# A nanobody against a DUF3168 protein, mutation by mutation

The target was a DUF3168 domain-containing protein from Betaproteobacteria, possibly just one domain of it, and the binder was a 114-residue nanobody. All structures and binding outcomes here were predicted, with no experiment behind them.

Target sequence: MADPLAWEMALTRAEFLRLLPVAVGDAPFRIDGDGIVSNGGPPPWRIRLEDRPPRAFGPVGIPVLAVTLEVDADGAARDAFIARFLLGYQRAGG

Starting design: QVQLQESGGGLVQAGGSLRLSCAASGSSISGKLVGWYRQAPGKQREFVAISFQTLEYEAGSVKGRFTISRDNAKNTVYLQMNSLEPEDTAVYYCNVNIGYDSYWGQGTQVTVSA

Structure prediction before any mutation:
Amino acid sequence: MADPLAWEMALTRAEFLRLLPVAVGDAPFRIDGDGIVSNGGPPPWRIRLEDRPPRAFGPVGIPVLAVTLEVDADGAARDAFIARFLLGYQRAGG
Amino acid sequence: QVQLQESGGGLVQAGGSLRLSCAASGSSISGKLVGWYRQAPGKQREFVAISFQTLEYEAGSVKGRFTISRDNAKNTVYLQMNSLEPEDTAVYYCNVNIGYDSYWGQGTQVTVSA
Repeated sequence: MADPLAWEMALTRAEFLRLLPVAVGDAPFRIDGDGIVSNGGPPPWRIRLEDRPPRAFGPVGIPVLAVTLEVDADGAARDAFIARFLLGYQRAGG
Repeated sequence: QVQLQESGGGLVQAGGSLRLSCAASGSSISGKLVGWYRQAPGKQREFVAISFQTLEYEAGSVKGRFTISRDNAKNTVYLQMNSLEPEDTAVYYCNVNIGYDSYWGQGTQVTVSA
């Protein structure tokens, strides 16, 4: 089992989900509570989301979403998926 | 208008270290997807490392030896390369992504002798 990647993003859960199809190249997936699971591969993957308290920025809060990504691949296939996945969020979300 | 200037490449013996720098101008790289890629002669360009928001990720082939970092105040991306091996010999390219545009540096040669 490949090691999970975990980080925080400054966006809401709803916005994360809106952008997810592009980030995974329109690969099918299902949502089950806080989890999101690919419908097979290649490669199979899983994402777990956790809403965190917003980070204070003066009188406003900046959303904080904890993201855990597991990719059932290794080597170049894993690297390619992760790079493409992150690029999808950069292009759509800035 | 966005420009990238790479530096830090050179010739080093196996086991040595180098630190690559990529200074960006024309736009802020804070929070942006930035990365390092490399291309050895006769091979396709290969992913080395990327950083996006709080994430830093290095390719499996260099994990534990290479570390990506950035200094937002200097608008600069770094690649610290330790325990260099002859197989790391390549031209290293900085990549910065802003919106839908992808910017690439000119490349800096890294040569690792046995």

Numbering runs sequentially along each chain rather than following an antibody scheme, and mutations always refer to the binder.

The nanobody sat across the target's helical stretch from R78 to R91 and a strand near its N-terminus. In CDR2, I50 and F52 leaned on the helix, L55 bridged target W7 and L86, and Q53 and T54 hydrogen-bonded to the backbone of target A10 and E8. Y57 lay against target L5, D79 and I82, with hydrogen bonds to R78 and D79. Framework F47 also met target D79, L33 of CDR1 covered target L86, L87 and Q90, and in CDR3, N97 and Y100 reached target Q90 and R91. This was the first working design.

## Round 1: F52->P and Y57->F

These CDR2 mutations were expected to weaken the complex greatly, and no reliable pose emerged. Proline removed the aromatic ring lying against target L86, Y89 and Q90, while phenylalanine removed the hydroxyl available to target R78 and D79. Either loss could have been responsible.

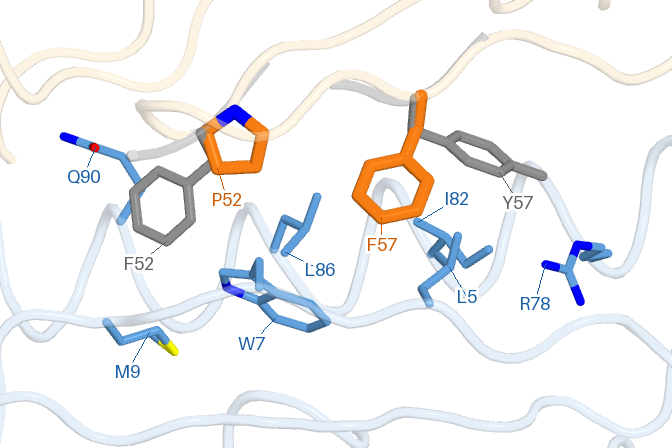
Y57->F and F52->P laid onto the earlier pose near target I82, L86 and Q90, with old side chains gray, new ones orange and target residues blue. In every panel, a dashed line is a polar contact in that particular model; the discussion ignores those that don't recur across predictions.

## Round 2: L33->N

The L33->N variant was predicted to perform on par with the working design, which stayed unchanged. Asparagine gave up packing against target L86 and L87 but hydrogen-bonded to the L86 backbone and still touched Q90. Neighboring contacts also rearranged, so the new polar bond may have helped offset the lost hydrophobic surface.

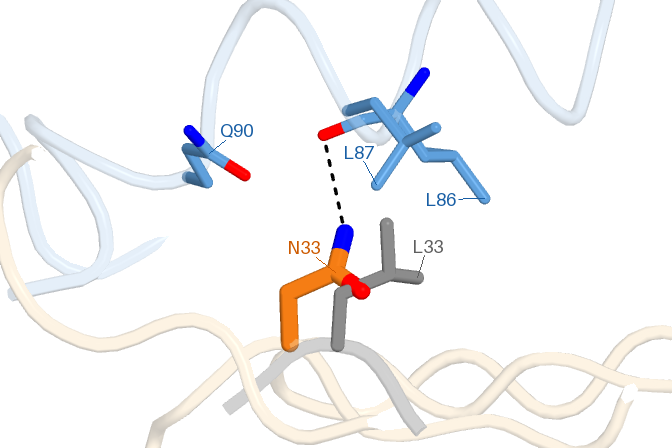
L33->N beside target L86, L87 and Q90.

## Round 3: Y57->I and N97->H

With this pair, predicted affinity fell sharply, and the binder could not be placed with confidence. Isoleucine lacked tyrosine's ring and hydroxyl, while histidine put a bulkier group where N97 had met target Q90. Their effects could not be separated.

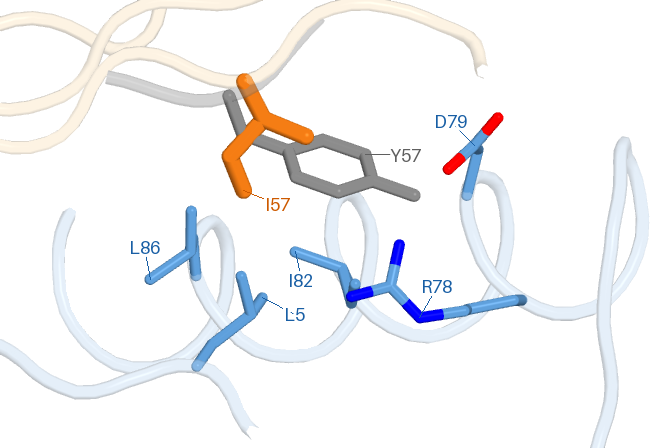
Y57->I near target L5, R78, D79 and I82.

## Round 4: L33->S and F52->R

Modelled binding strength seemed far lower than for the working design, with no convincing pose. Both original side chains had covered target L86 and Q90. Replacing them with a small polar residue and a charged one plausibly left that patch poorly covered.

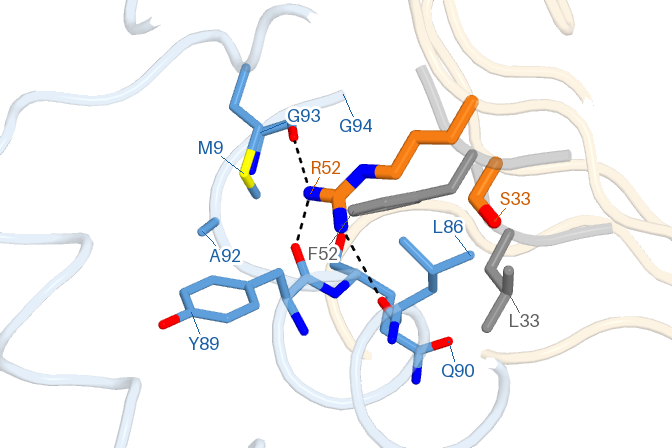
F52->R and L33->S around target L86, Y89 and Q90.

## Round 5: T54->E and Y57->N

Computationally, this variant bound very unfavorably compared with the working design and found no dependable pose. Glutamate brought negative charge toward target E8, whose backbone T54 had bonded, and asparagine was probably too short to replace tyrosine against target L5 and I82.

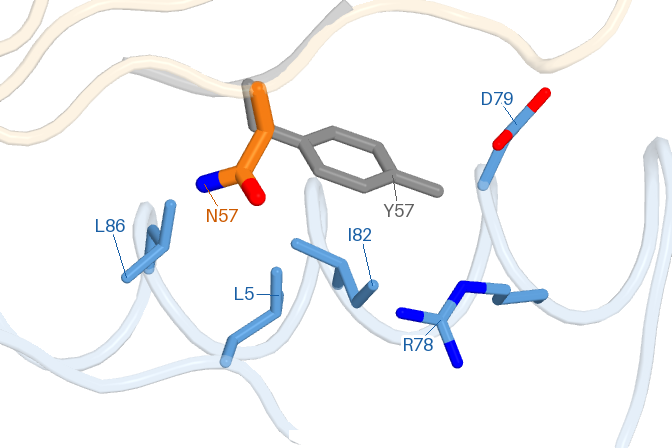
Y57->N laid onto the earlier pose near target L5, D79 and I82.

## Round 6: Y57->R and G99->S

Modelling these mutations suggested much poorer binding, again without a trustworthy pose. Arginine might have paired with target D79, but it also brought positive charge near R78 and removed the aromatic ring. Serine added a side chain where G99 had only grazed target Q90 and R91.

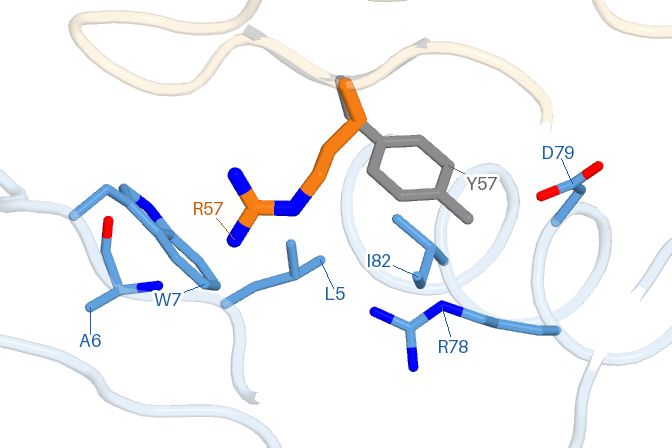
Y57->R laid onto the earlier pose near target R78, D79 and I82.

## Round 7: G31->L and Q53->H

This pair was expected to strengthen the complex greatly, and it entered the working design. In CDR1, G31 had merely brushed target Q90, whereas leucine reached A10. Histidine kept glutamine's hydrogen bond to the target A10 backbone and added packing against M9 and A10. Fuller coverage of this strand end and loop apparently outweighed losing the backbone bond from N97 to target Q90.

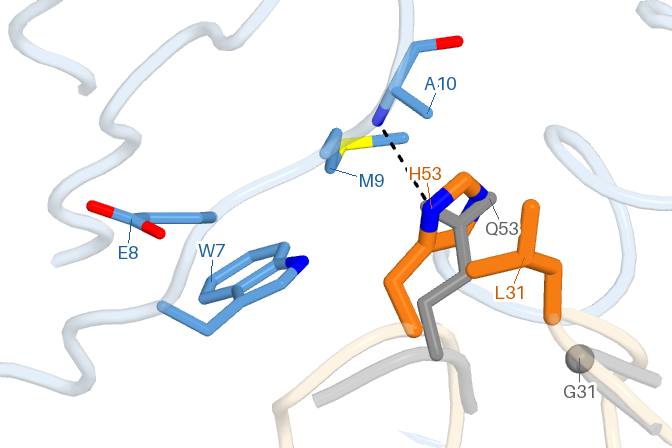
Q53->H and G31->L beside target M9 and A10.

## Round 8: L33->I and Y100->R

In the prediction, this variant performed worse than the working design and was set aside. Isoleucine touched the same target residues as leucine but lost the backbone hydrogen bond to Q90. Arginine replaced tyrosine's packing against target R91 with a nearby like charge, a plausible source of repulsion.

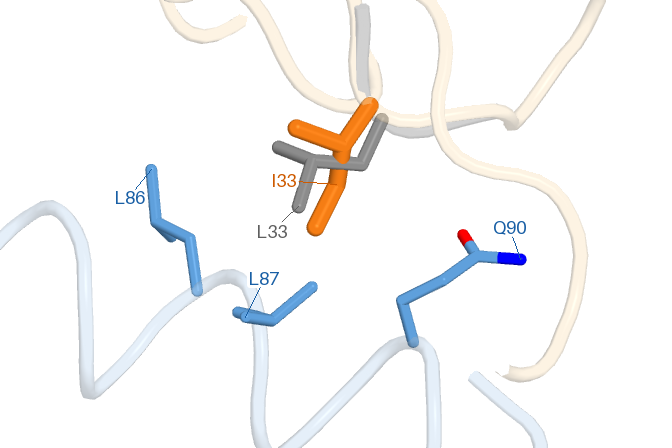
L33->I beside target L86, L87 and Q90.

## Round 9: Y57->D

With Y57->D, computed affinity dropped steeply, and no credible pose remained. This single mutation showed that position 57 mattered in its own right. Aspartate probably could not cover target L5 and I82, and it offered a negative charge to D79, previously tyrosine's hydrogen-bond partner.

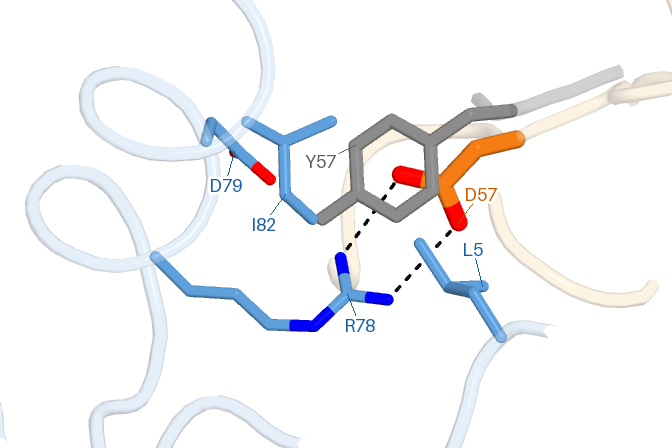
Y57->D near target L5, R78, D79 and I82.

## Round 10: F52->Y

Predicted binding strength for F52->Y seemed higher than for the working design, so it was carried forward. The ring kept its contacts with target M9, L86, Y89 and Q90, and the residue now hydrogen-bonded to the backbone of Q90 and G94. H53 also bonded to target G94. The hydroxyl appeared to add polar anchoring without disturbing the ring's fit.

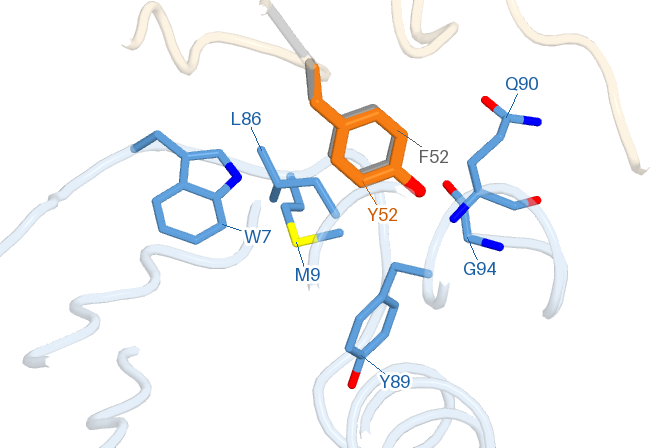
F52->Y among target M9, L86, Y89, Q90 and G94.

## Round 11: L55->Q

Computationally, the binder carrying L55->Q bound far less favorably than the working design, and its placement became uncertain. Leucine had linked target W7 on the strand with L86 on the helix. A polar amide presumably suited this hydrophobic junction poorly.

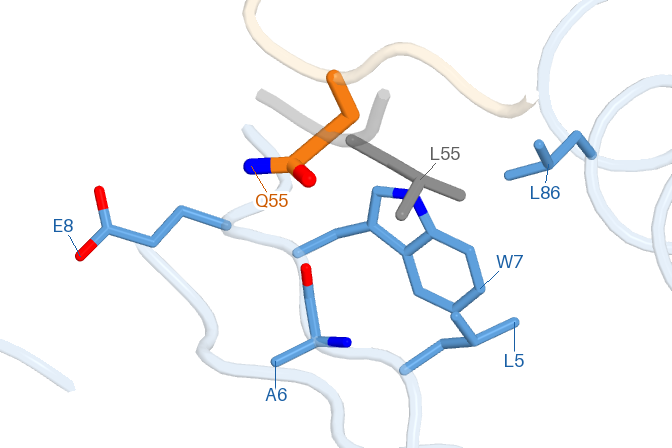
L55->Q near target W7 and L86.

## Round 12: I50->T and Y100->Q

The models suggested better binding for this pair, and both mutations joined the working design. Threonine lost isoleucine's contact with target A83 and only skimmed L86, while glutamine rested against R91 as tyrosine had. Elsewhere, N97 regained contact with target Q90, and the G99 backbone hydrogen-bonded to it. The gain may have come from CDR3 settling differently, though neither mutation was tested alone.

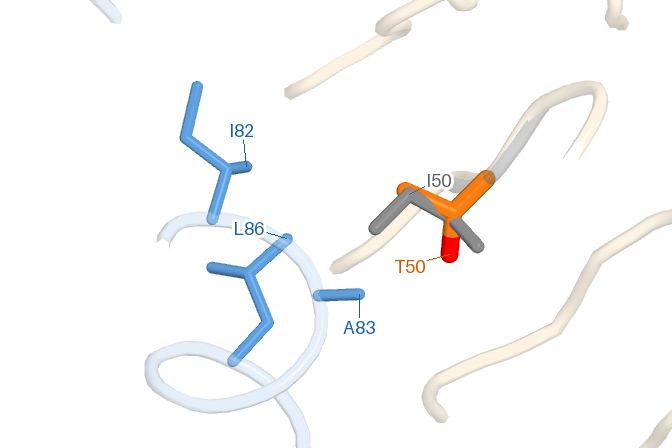
I50->T near target I82, A83 and L86.

## Round 13: Y52->H

Y52->H was expected to weaken the complex severely and was dropped. Histidine still touched the helix and hydrogen-bonded to target Q90, but lost M9 and the bonds to the Q90 and G94 backbone. The G99 bond to target Q90 also disappeared. The smaller ring probably lacked tyrosine's reach.

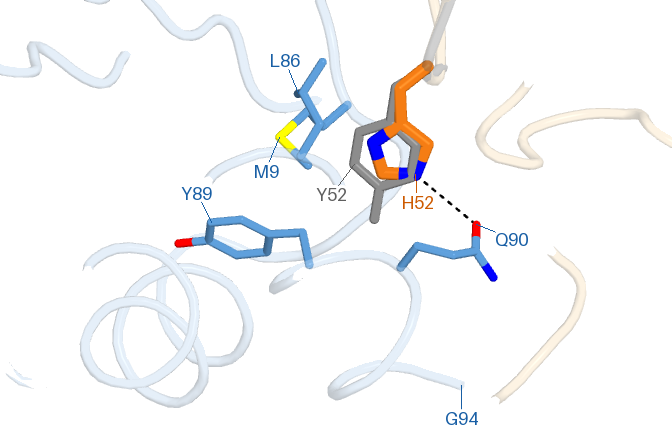
Y52->H among target M9, L86, Y89, Q90 and G94.

## Round 14: H53->G and T54->D

This variant was modelled as performing far worse than the working design. Glycine abandoned histidine's contacts with target M9, A10 and G94. Aspartate kept a bond to the target E8 backbone and touched W7, but lost the backbone-to-backbone pairing and sat near E8's negative charge. L31 and Y52 also lost target A10 and M9, respectively, suggesting that this whole edge had loosened.

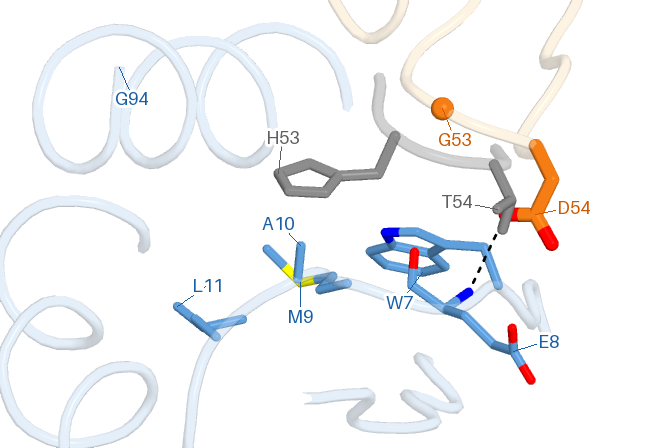
H53->G and T54->D along target W7, E8, M9 and A10.

## Round 15: L33->V and Y52->W

With these mutations, predicted affinity fell a long way. The shorter valine lost target L87. Tryptophan still met target M9, L86 and Y89, but lost Q90 and tyrosine's hydrogen bonds to the target backbone. A larger ring seemed no substitute for the hydroxyl, although valine may have shared the cost.

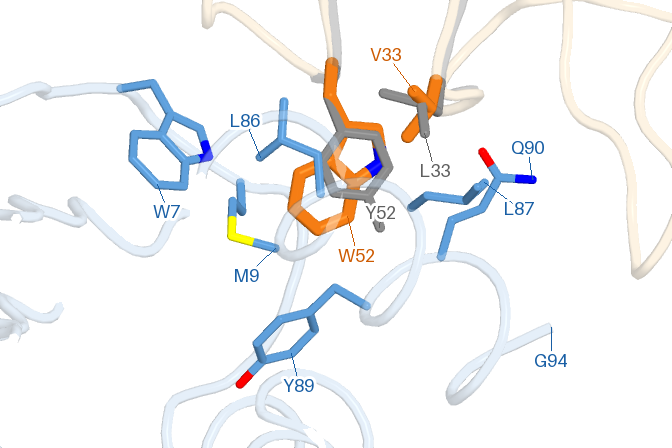
Y52->W and L33->V around target M9, L86, L87 and Q90.

## Round 16: L31->G and Q100->Y

Computed binding strength seemed lower with these reversions, so L31 and Q100 stayed. Glycine lost target A10, and H53 lost its hold there too. Tyrosine still touched target R91, but the G99 bond to Q90 vanished. This supported keeping the pair without showing which mattered more.

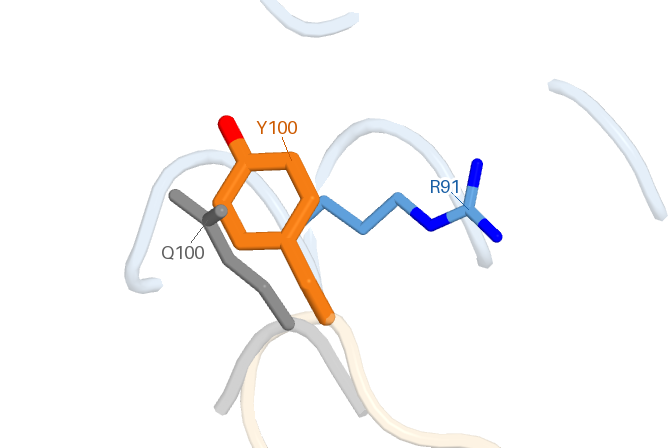
Q100->Y beside target R91.

## Round 17: Y57->I

Computationally, Y57->I on its own bound much less favorably than the working design and was rejected. The pose shifted, leaving isoleucine against target L86 instead of L5, D79 and I82, and CDR3 lost contacts with target Q90 and R91. Hydrophobicity alone was apparently not enough at this position.

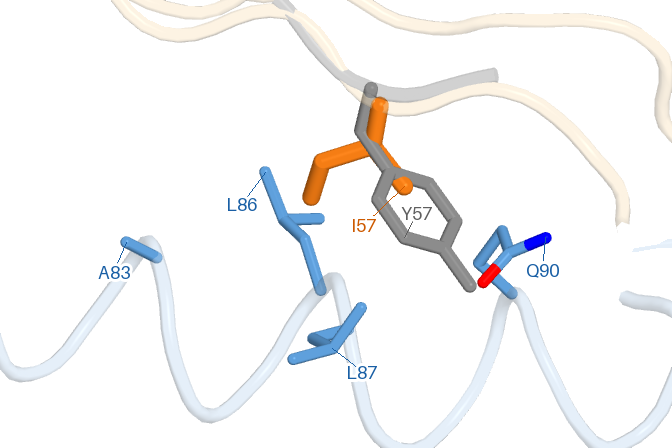
Y57->I, with the old binder laid onto the new pose, near target A83, L86, L87 and Q90.

## The resulting design

The best design was the one from round 12, carrying G31->L, I50->T, F52->Y, Q53->H and Y100->Q. It was predicted to bind far better than the start, with a confidently modelled interface.

Final design: QVQLQESGGGLVQAGGSLRLSCAASGSSISLKLVGWYRQAPGKQREFVATSYHTLEYEAGSVKGRFTISRDNAKNTVYLQMNSLEPEDTAVYYCNVNIGQDSYWGQGTQVTVSA

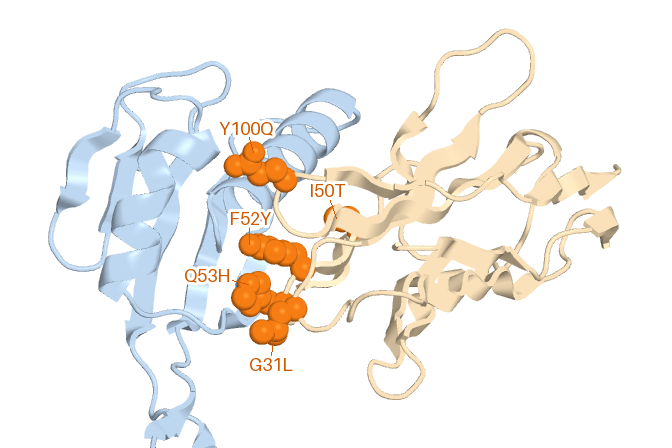
The whole final complex, with the target pale blue, the binder pale orange and side chains differing from the start as orange spheres.

## What this target wants

The predictions favored a CDR2 that spanned the target's strand and helix. Single mutations made the clearest case for three binder positions: tyrosine at 52, packing against the helix and bonding to the backbone of target Q90 and G94; hydrophobic leucine at 55, between target W7 and L86; and tyrosine at 57, covering target L5 and I82 while bonding to D79.

Paired mutations supported L31 and H53 around target A10, T54 along the E8 backbone, and T50 together with a neutral Q100 beside target R91. Position 33 accepted asparagine as well as leucine.

The predictions argued against shrinking the ring at 52, making 55 polar or replacing Y57. They also disfavored like charges at 57 near target D79, at 54 near E8 and at 100 near R91, though the last two were only tested alongside other mutations.